# Substitutions in a helical minibinder against a lamin tail domain

Target, a Lamin Tail Domain from Clostridiaceae: METATSNTGIVISDIDKVGEIVTIKNTSGVDVNLEGWTLVSVTGDQRYTFGDFVIKAGASITIASGKSEGDIKWCAANIWNNSGDDFGVLMDDKGSVFSSFED

Starting binder, the first parent sequence: SEERIMAGLRRIDRKMKRLSKNPGNERAMRDILREIERLPSSRAFKREMKRNFIRWWRRKRRKAAAKAAAAQ

Backbone model:
């Protein structure tokens, strides 16, 4: 029960830079509503704020940009597949930070 | 606060870009590990970020070594 903070166990498990897909995994053992959480491309300072979306315990979900499709569509523009490396961070609604980096 | 975390992350991002151009620079690699440790964030986050950073750094080193071998 309890005191489960919204920042434990939800991680970026992969960023497919060319494919424009971010994978987030819920390793926490409980369902988590991501409303108010933010996925950030640090280099570009581009941000996706989640709406009402539950990631079930043990599940992975995909956030797609560019031409890709996934469980959630962020935007039609490329976020990750650009001329430089990019660095992804996941922030919860209390300001805690999660990260993953792909070349 | 979010502002301090993001400032630290932007500084780390810039340092990683420089390191990617010369991934054998172990002093620069260790400096980035120290920057991650200084982030005003949870211990769990810092541990995950260091692990992901080392994985990234090893990948850059392998690419650089393969490129150097191919040029010989």
């Amino acid at each position: 029960m309890e005191t489960a903070t919204s920042n434990t166990g939800i991680v970026i498990s992969d960023i497919d830079k060319v494919g424009e897909i971010v994978t987030i995994k819920n390793t926490s053992g409980v369902d988590v509503n991501l409303e108010g959480w933010t996925l950030v491309s640090v280099t570009g300072d581009q941000r996706y704020t989640f709406g009402d979306f539950v990631i079930k315990a043990g599940a992975s979900i995909t956030i797609a940009s560019g031409k890709s499709e996934g469980d959630i569509k962020w935007c039609a523009a490329n976020i990750w597949n650009n001329s430089g490396d990019d660095f992804g961070v996941l922030m919860d609604d209390k300001g805690s930070v999660f990260s993953s980096f792909e070349d | 606060s979010e502002e301090r975390i993001m400032a630290g992350l932007r500084r780390i991002d810039r340092k990683m870009k420089r390191l990617s151009k010369n991934p054998g620079n172990e002093r620069a690699m260790r400096d980035i590990l120290r920057e991650i440790e200084r982030l005003p964030s949870s211990r769990a986050f810092k541990r995950e970020m260091k692990r992901n950073f080392i994985r990234w750094w090893r990948r850059k080193r392998r690419k650089a070594a393969a490129k150097a071998a191919a040029a010989q």

Every structure here is a computed model, and each effect on binding is inferred from such models and the scores of their interfaces, not measured.

## E2L and K60E

Introducing E2L and K60E into the binder is predicted to lower its affinity for the target. In the parent sequence, E2 on the first helix forms a salt bridge with the target's R47 and touches its M91. Leucine keeps the M91 contact but cannot pair with R47. On the third helix, K60 forms a salt bridge with the target's D85, and glutamate sets a negative charge near that aspartate instead. The binder's N52 gains a hydrogen bond to the target's S100, while L9 and D13 lose their contacts with F87. The lost charge pairs probably contribute to the decline, though the two substitutions are not separated. The parent sequence is retained.

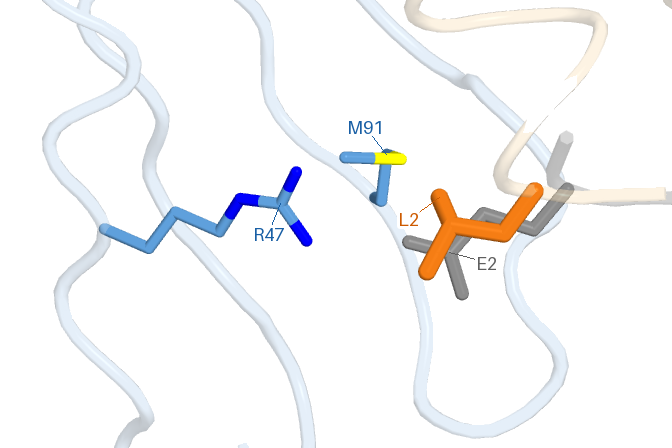
Close-up of E2L, with the old side chain in gray, the new one in orange and the target's R47 and M91 in blue. These views use one predicted model apiece and draw its polar contacts as dashes; some don't hold up in repeat predictions, and the text doesn't count them.

## E2D, I5Q, K17F and F45H

The variant of the binder carrying E2D, I5Q, K17F and F45H is predicted to lose affinity. D2 preserves the salt bridge with the target's R47 but no longer reaches M91, and Q5 still touches V97. K17, on the first helix, hydrogen-bonds to the target's T43 and, through its side chain, to the backbone of D85; phenylalanine has no polar group for either role and only grazes D85. At the start of the third helix, F45 lies against V97, F98 and S99. Histidine keeps V97, adding a side-chain hydrogen bond to its backbone, but gives up the other two. Loss of the lysine's hydrogen bonds is one plausible cause among four simultaneous changes. The parent sequence stands.

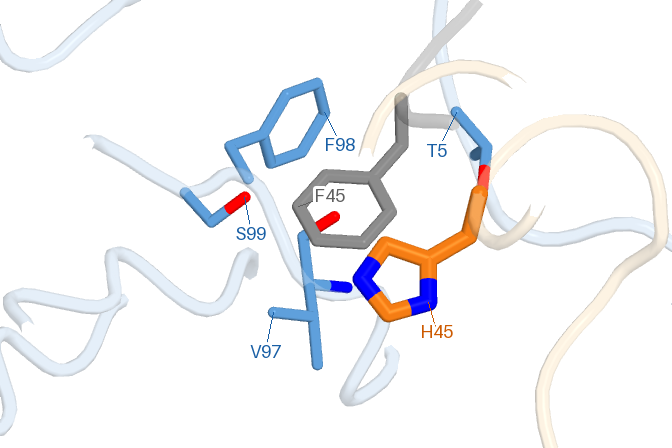
Close-up of F45H, with the target's T5, V97, F98 and S99.

## I5V, L9F, F45K and E48D

The binder is changed by I5V, L9F, F45K and E48D. What follows for binding is a large predicted impairment. In the parent sequence, I5 touches the target's V97, L9 fits against F87 and V89, and F45 covers V97, F98 and S99, while E48 has only marginal contact with the target. The mutant has no reliably modelled placement, so its new contacts cannot be read. Lysine at position 45 puts a charge where an aromatic ring met largely nonpolar residues, which may be costly, but the share of each substitution is unknown. None is carried forward.

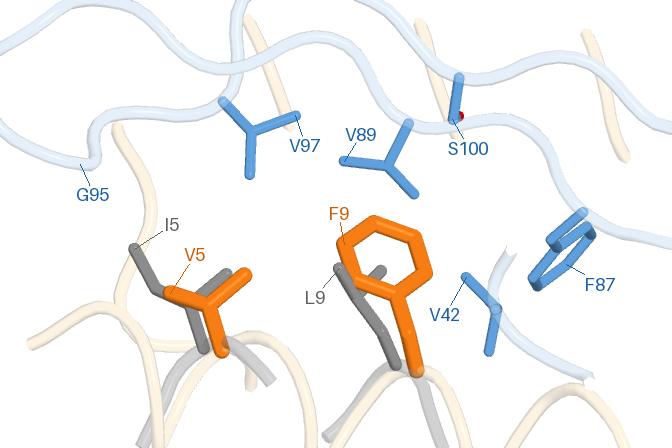
Close-up of L9F and I5V, with the target's V42, F87, V89, G95, V97 and S100.

## I5Y and K60R

With I5Y and K60R in the binder, the target is expected to associate less readily than with the parent sequence. I5 offers a compact aliphatic side chain to the target's V97, and tyrosine is much larger. K60 pairs with D85, and arginine retains the positive charge. The model does not place this mutant dependably, so whether the D85 salt bridge survives is unclear. The bulk of tyrosine is a possible reason for the decline, but the contacts do not settle it. The parent sequence remains in use.

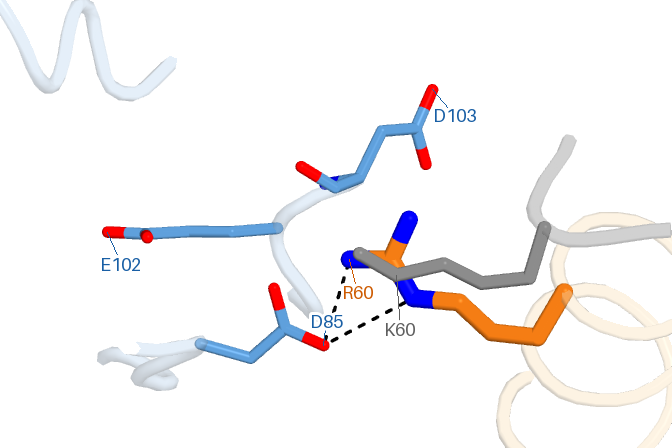
Close-up of K60R, with the target's D85, E102 and D103.

## M6F, L9G, I12K and D13E

Introducing M6F, L9G, I12K and D13E into the first helix is predicted to lower the binder's affinity for the target by a large margin. L9 contacts the target's F87 and V89, and D13 touches V42, T43 and F87 while hydrogen-bonding to T43. M6 makes only slight contact with V40, R47 and M91, and I12 has no lasting contact. No trustworthy placement emerges for the mutant. Glycine removes the whole leucine side chain, so lost nonpolar contact is a likely factor, though four changes arrive together. All are set aside.

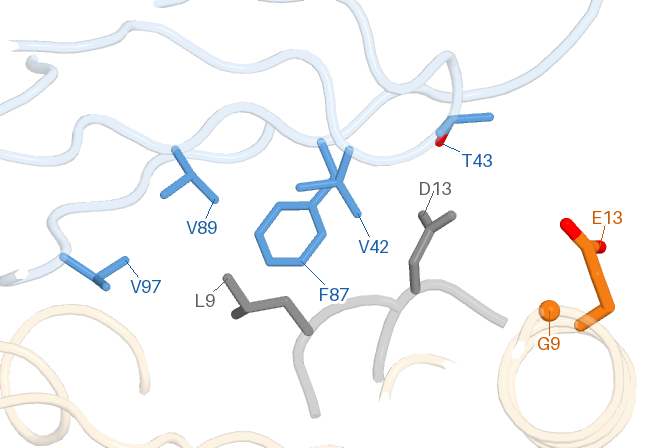
Close-up of D13E and L9G, laid onto the earlier design's pose, with the target's V42, T43, F87, V89 and V97.

## M49K and K60E

The binder variant with M49K and K60E is predicted to lose a great deal of affinity. M49, on the third helix, rests against the target's F87, and K60 forms its salt bridge with D85. The mutant's position on the target is too uncertain to give new contacts. Lysine brings a charge to a nonpolar contact, and glutamate reverses the charge that pairs with D85; both plausibly hurt, but they are not isolated here. The parent sequence is kept.

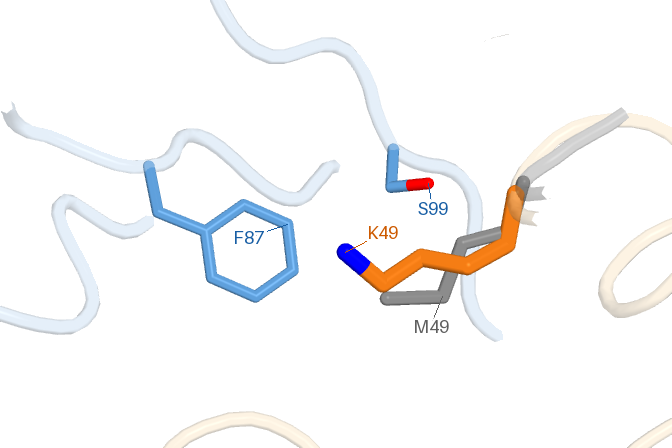
Close-up of M49K, laid onto the earlier design's pose, with the target's F87 and S99.

## S20R and K63R

The binder is changed by S20R and K63R. What follows for binding is, by prediction, no clear net effect. S20, late in the first helix, only skims the target's D85, whereas arginine forms a salt bridge with it. Residue 63, on the third helix, has no steady contact with the target as either lysine or arginine. The contacts do not explain why the added salt bridge brings no visible gain. Neither substitution is carried forward.

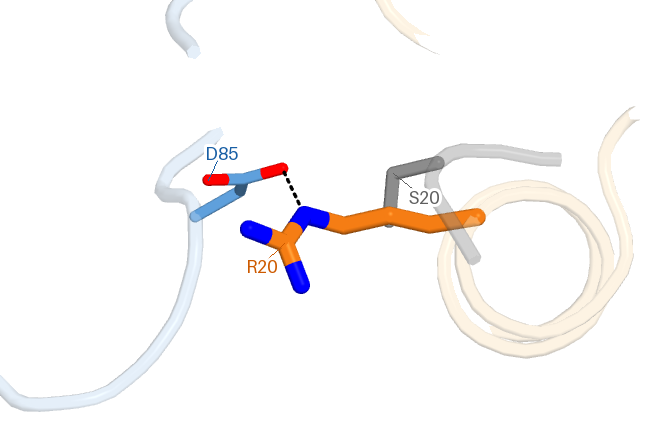
Close-up of S20R, with the target's D85.

## F45I and E48R

The target is expected to associate with the F45I and E48R mutant about as readily as with the parent sequence. I45 keeps V97 and adds S96, but loses the F98 and S99 contacts made by phenylalanine. R48 settles against the target's V11, where glutamate had only passing contact. Elsewhere, I5 gains M91, M6 gains R47 and I12 gains F87, while E2 gives up M91. These gains and losses may roughly cancel. The parent sequence is unchanged.

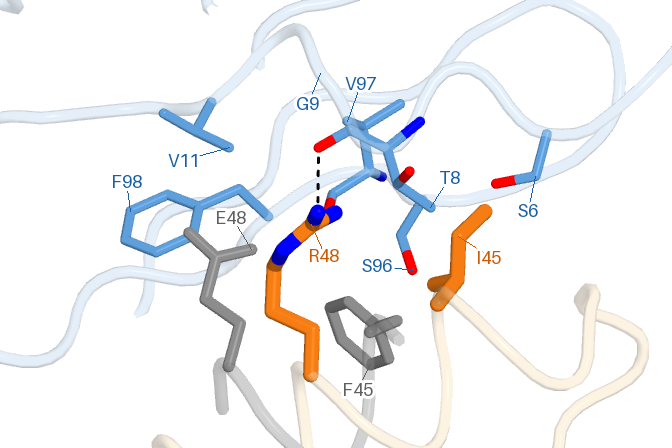
Close-up of F45I and E48R, with the target's S6, T8, G9, V11, S96, V97 and F98.

## D13N and R59A

Introducing D13N and R59A into the binder is predicted to lower its affinity for the target. N13 still touches V42 and F87 and still hydrogen-bonds to T43, but no longer packs against T43. On the third helix, R59 forms a salt bridge with the target's D103, and alanine leaves only faint contact there. The binder's K17 also loses its hydrogen bond to T43. The missing salt bridge is a reasonable partial explanation, but the pair leaves the cause open. Both substitutions are dropped.

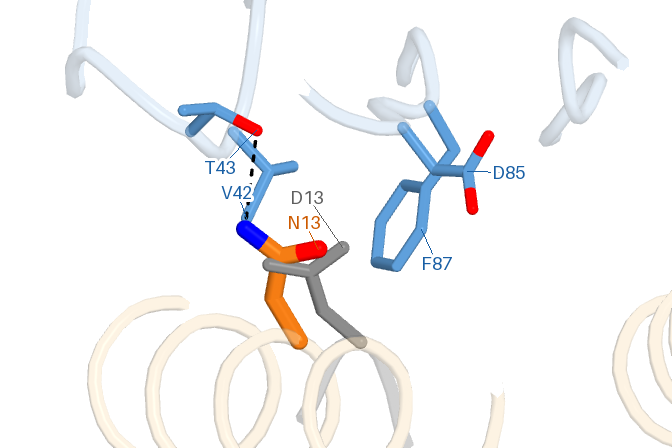
Close-up of D13N, with the target's V42, T43, D85 and F87.

## M6I, F45A, M49L and K63R

The variant carrying M6I, F45A, M49L and K63R is predicted to gain affinity. I6 makes firm contact with the target's R47 and M91, where methionine had only light contact. A45 retains V97 but gives up F98 and S99. L49 keeps F87 and adds V97 and S99, and R63 forms a salt bridge with D103. Nearby, I5 gains M91 and G95, and a salt bridge to R47 passes from E2 to E3. Broader nonpolar contact from positions 6 and 49 may help, but no single substitution can be credited. All four are carried forward, and this mutant becomes the parent sequence.

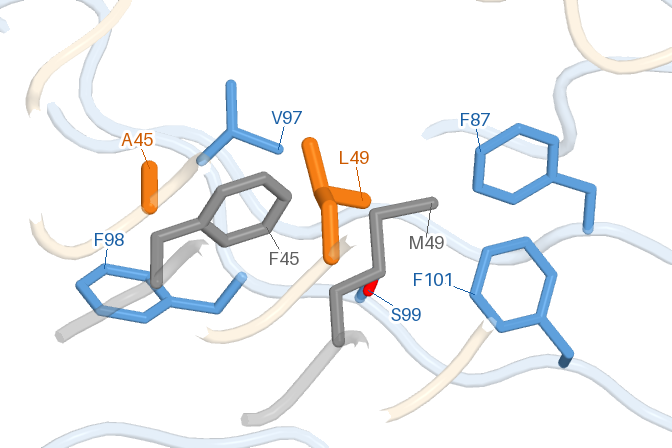
Close-up of M49L and F45A, with the target's F87, V97, F98, S99 and F101.

## L9V and A44G

The binder is changed by L9V and A44G. What follows for binding is a predicted impairment. In the new parent sequence, L9 contacts V42, F87 and V89; the shorter valine keeps the first two and loses V89. A44, near the start of the third helix, has no steady contact with the target, and glycine only brushes its N7. D13 also loses its packing on T43. The smaller side chain at position 9 is a likely contributor, with the effect of A44G unresolved. The parent sequence stays as it was.

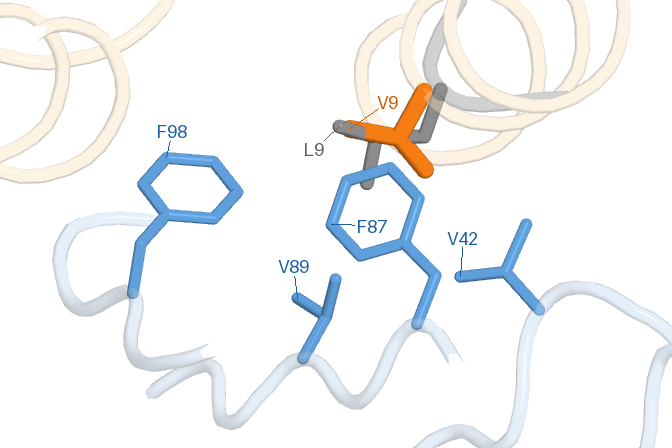
Close-up of L9V, with the target's V42, F87, V89 and F98.

## I6Q and L49S

The target is expected to associate far less readily with the I6Q and L49S mutant than with the parent sequence. I6 contacts the target's R47 and M91, and L49 contacts F87, V97 and S99. The mutant lacks a dependable modelled pose, so its replacement contacts are unknown. Both substitutions exchange a nonpolar side chain for a polar one, which probably weakens this largely nonpolar contact, though their separate effects cannot be told apart. Neither is kept.

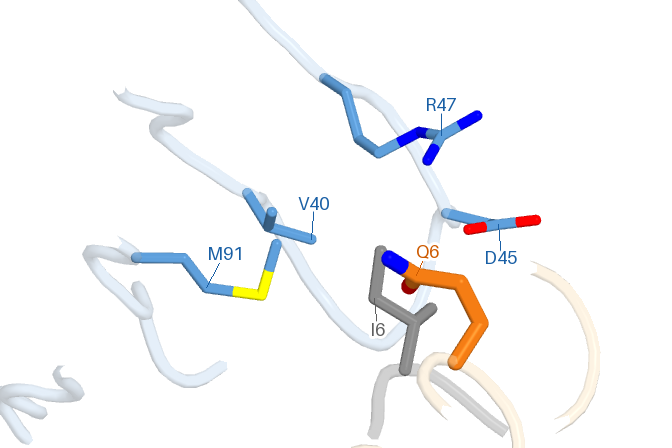
Close-up of I6Q, with the target's V40, D45, R47 and M91.

## R10E and D13E

Introducing R10E and D13E into the binder is predicted to lower its affinity for the target sharply. R10, on the first helix, forms a salt bridge with the target's D45, and glutamate replaces that attraction with like charge. E13 also comes near D45, losing the contacts of D13 with T43 and F87, including the hydrogen bond to T43. The whole pose shifts: E3 loses its salt bridge with R47, while E48 and N52 gain side-chain hydrogen bonds to the backbone of S100. Repulsion around D45 is the likeliest reason for the decline. The parent sequence is retained.

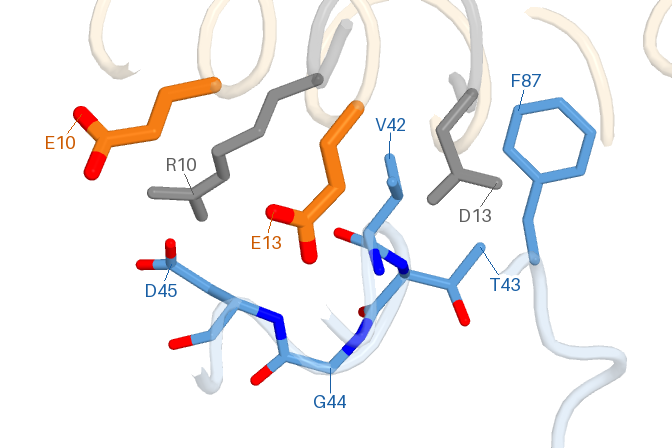
Close-up of D13E and R10E, with the target's V42, T43, G44, D45 and F87.

## L9I, D13Q, R47S and N52Y

The binder variant with L9I, D13Q, R47S and N52Y is predicted to lose much of its affinity. L9 and D13 hold their contacts around the target's V42, T43, F87 and V89. N52, on the third helix, hydrogen-bonds to S99 and its backbone and touches F101. The binder's own R47 has no steady contact with the target. No confident placement is available for the mutant. Tyrosine is far bulkier than asparagine and may not fit that site, but the contacts cannot confirm this. All four are discarded.

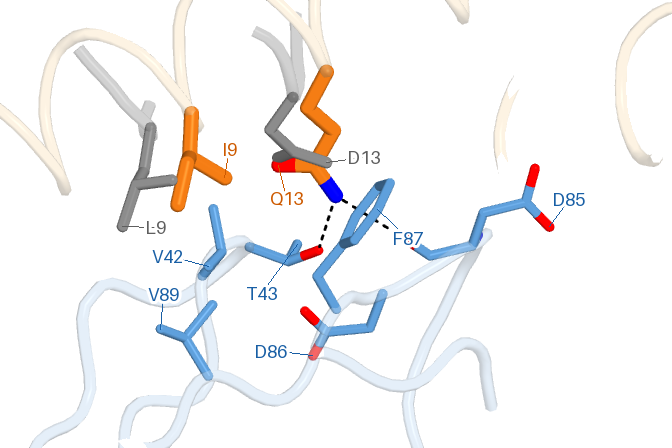
Close-up of D13Q and L9I, with the target's V42, T43, D85, D86, F87 and V89.

## I5S and F53M

The binder is changed by I5S and F53M. What follows for binding is a large predicted enhancement. I5 touches the target's M91, G95 and V97; serine gives up that packing, and its side chain hydrogen-bonds to the backbone of G95. On the third helix, F53 has only slight contact with F101, whereas M53 reaches F87 and E102. E2 regains its salt bridge with R47, I6 adds V40 and L9 adds V97, although R10 loses V42 and D45. The new contacts of M53 may contribute, but the two substitutions are not separated. Both are carried forward into a new parent sequence.

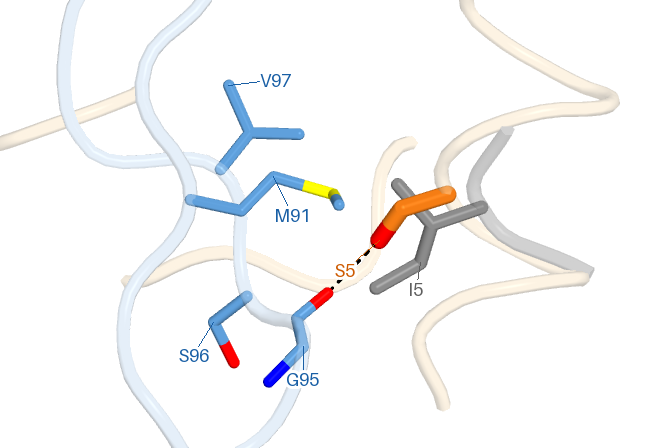
Close-up of I5S, with the target's M91, G95, S96 and V97.

## E3R, L9M, D13Y and L49Q

The target is expected to associate much less readily with the E3R, L9M, D13Y and L49Q mutant than with the parent sequence. E3 pairs with the target's R47, and arginine would bring like charge there. L9 contacts V42, F87, V89 and V97; D13 contacts V42 and T43, with a hydrogen bond to the latter; L49 contacts V97, S99 and S100. The mutant's pose is not reliable enough to show what replaces them. Charge reversal at position 3 is one likely cost among four. The parent sequence therefore remains the I5S and F53M mutant.

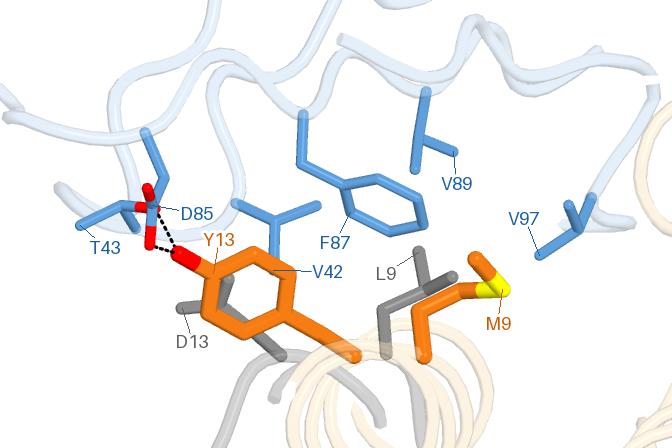
Close-up of D13Y and L9M, with the target's V42, T43, D85, F87, V89 and V97.

## The final design

The best design overall carries I5S, M6I, F45A, M49L, F53M and K63R, and is predicted to bind far better than the starting sequence.

Final binder: SEERSIAGLRRIDRKMKRLSKNPGNERAMRDILREIERLPSSRAAKRELKRNMIRWWRRKRRRAAAKAAAAQ

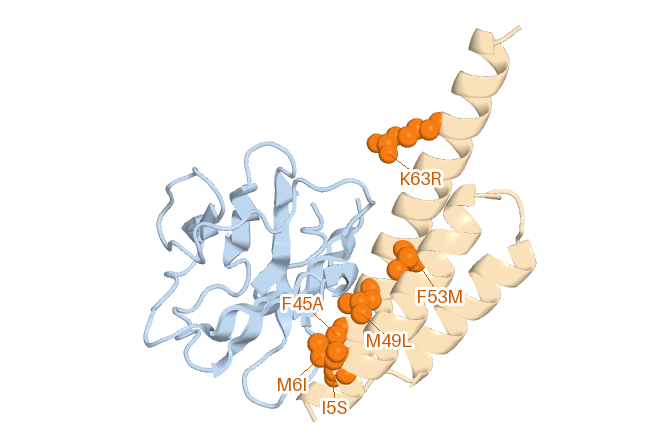
The whole final complex, with the target in pale blue, the binder in pale orange and the side chains that differ from the start as orange spheres.

## What this target wants from a binder

The predictions favor a nonpolar core facing the target's V42, F87, V89, M91 and V97. Leucine is favored at position 9: valine, isoleucine, methionine, phenylalanine and glycine all appear in weaker mutants, always alongside other changes. Isoleucine suits position 6 and leucine position 49, while polar or charged replacements at 49 and glutamine at 6 accompany large losses. Methionine at 53 belongs to the strongest mutant.

Around this core, charge should complement the target. Acids at positions 2 and 3 answer R47, and lysine at 60 answers D85; glutamate at 60 appears only in weaker mutants. Aspartate at 13 and lysine at 17 supply hydrogen bonds to T43, and every replacement tried at either position comes with a predicted loss. Negative charge near D45 is best avoided.

Position 5 is less clear. Serine is present in the strongest mutant, while glutamine, valine and tyrosine occur in weaker ones, so polarity alone does not explain the pattern. Position 45 tolerates alanine or isoleucine in some combinations, so a large aromatic ring is not essential there. Because every mutant combines substitutions, these preferences remain predictions about positions, not proven effects of single residues.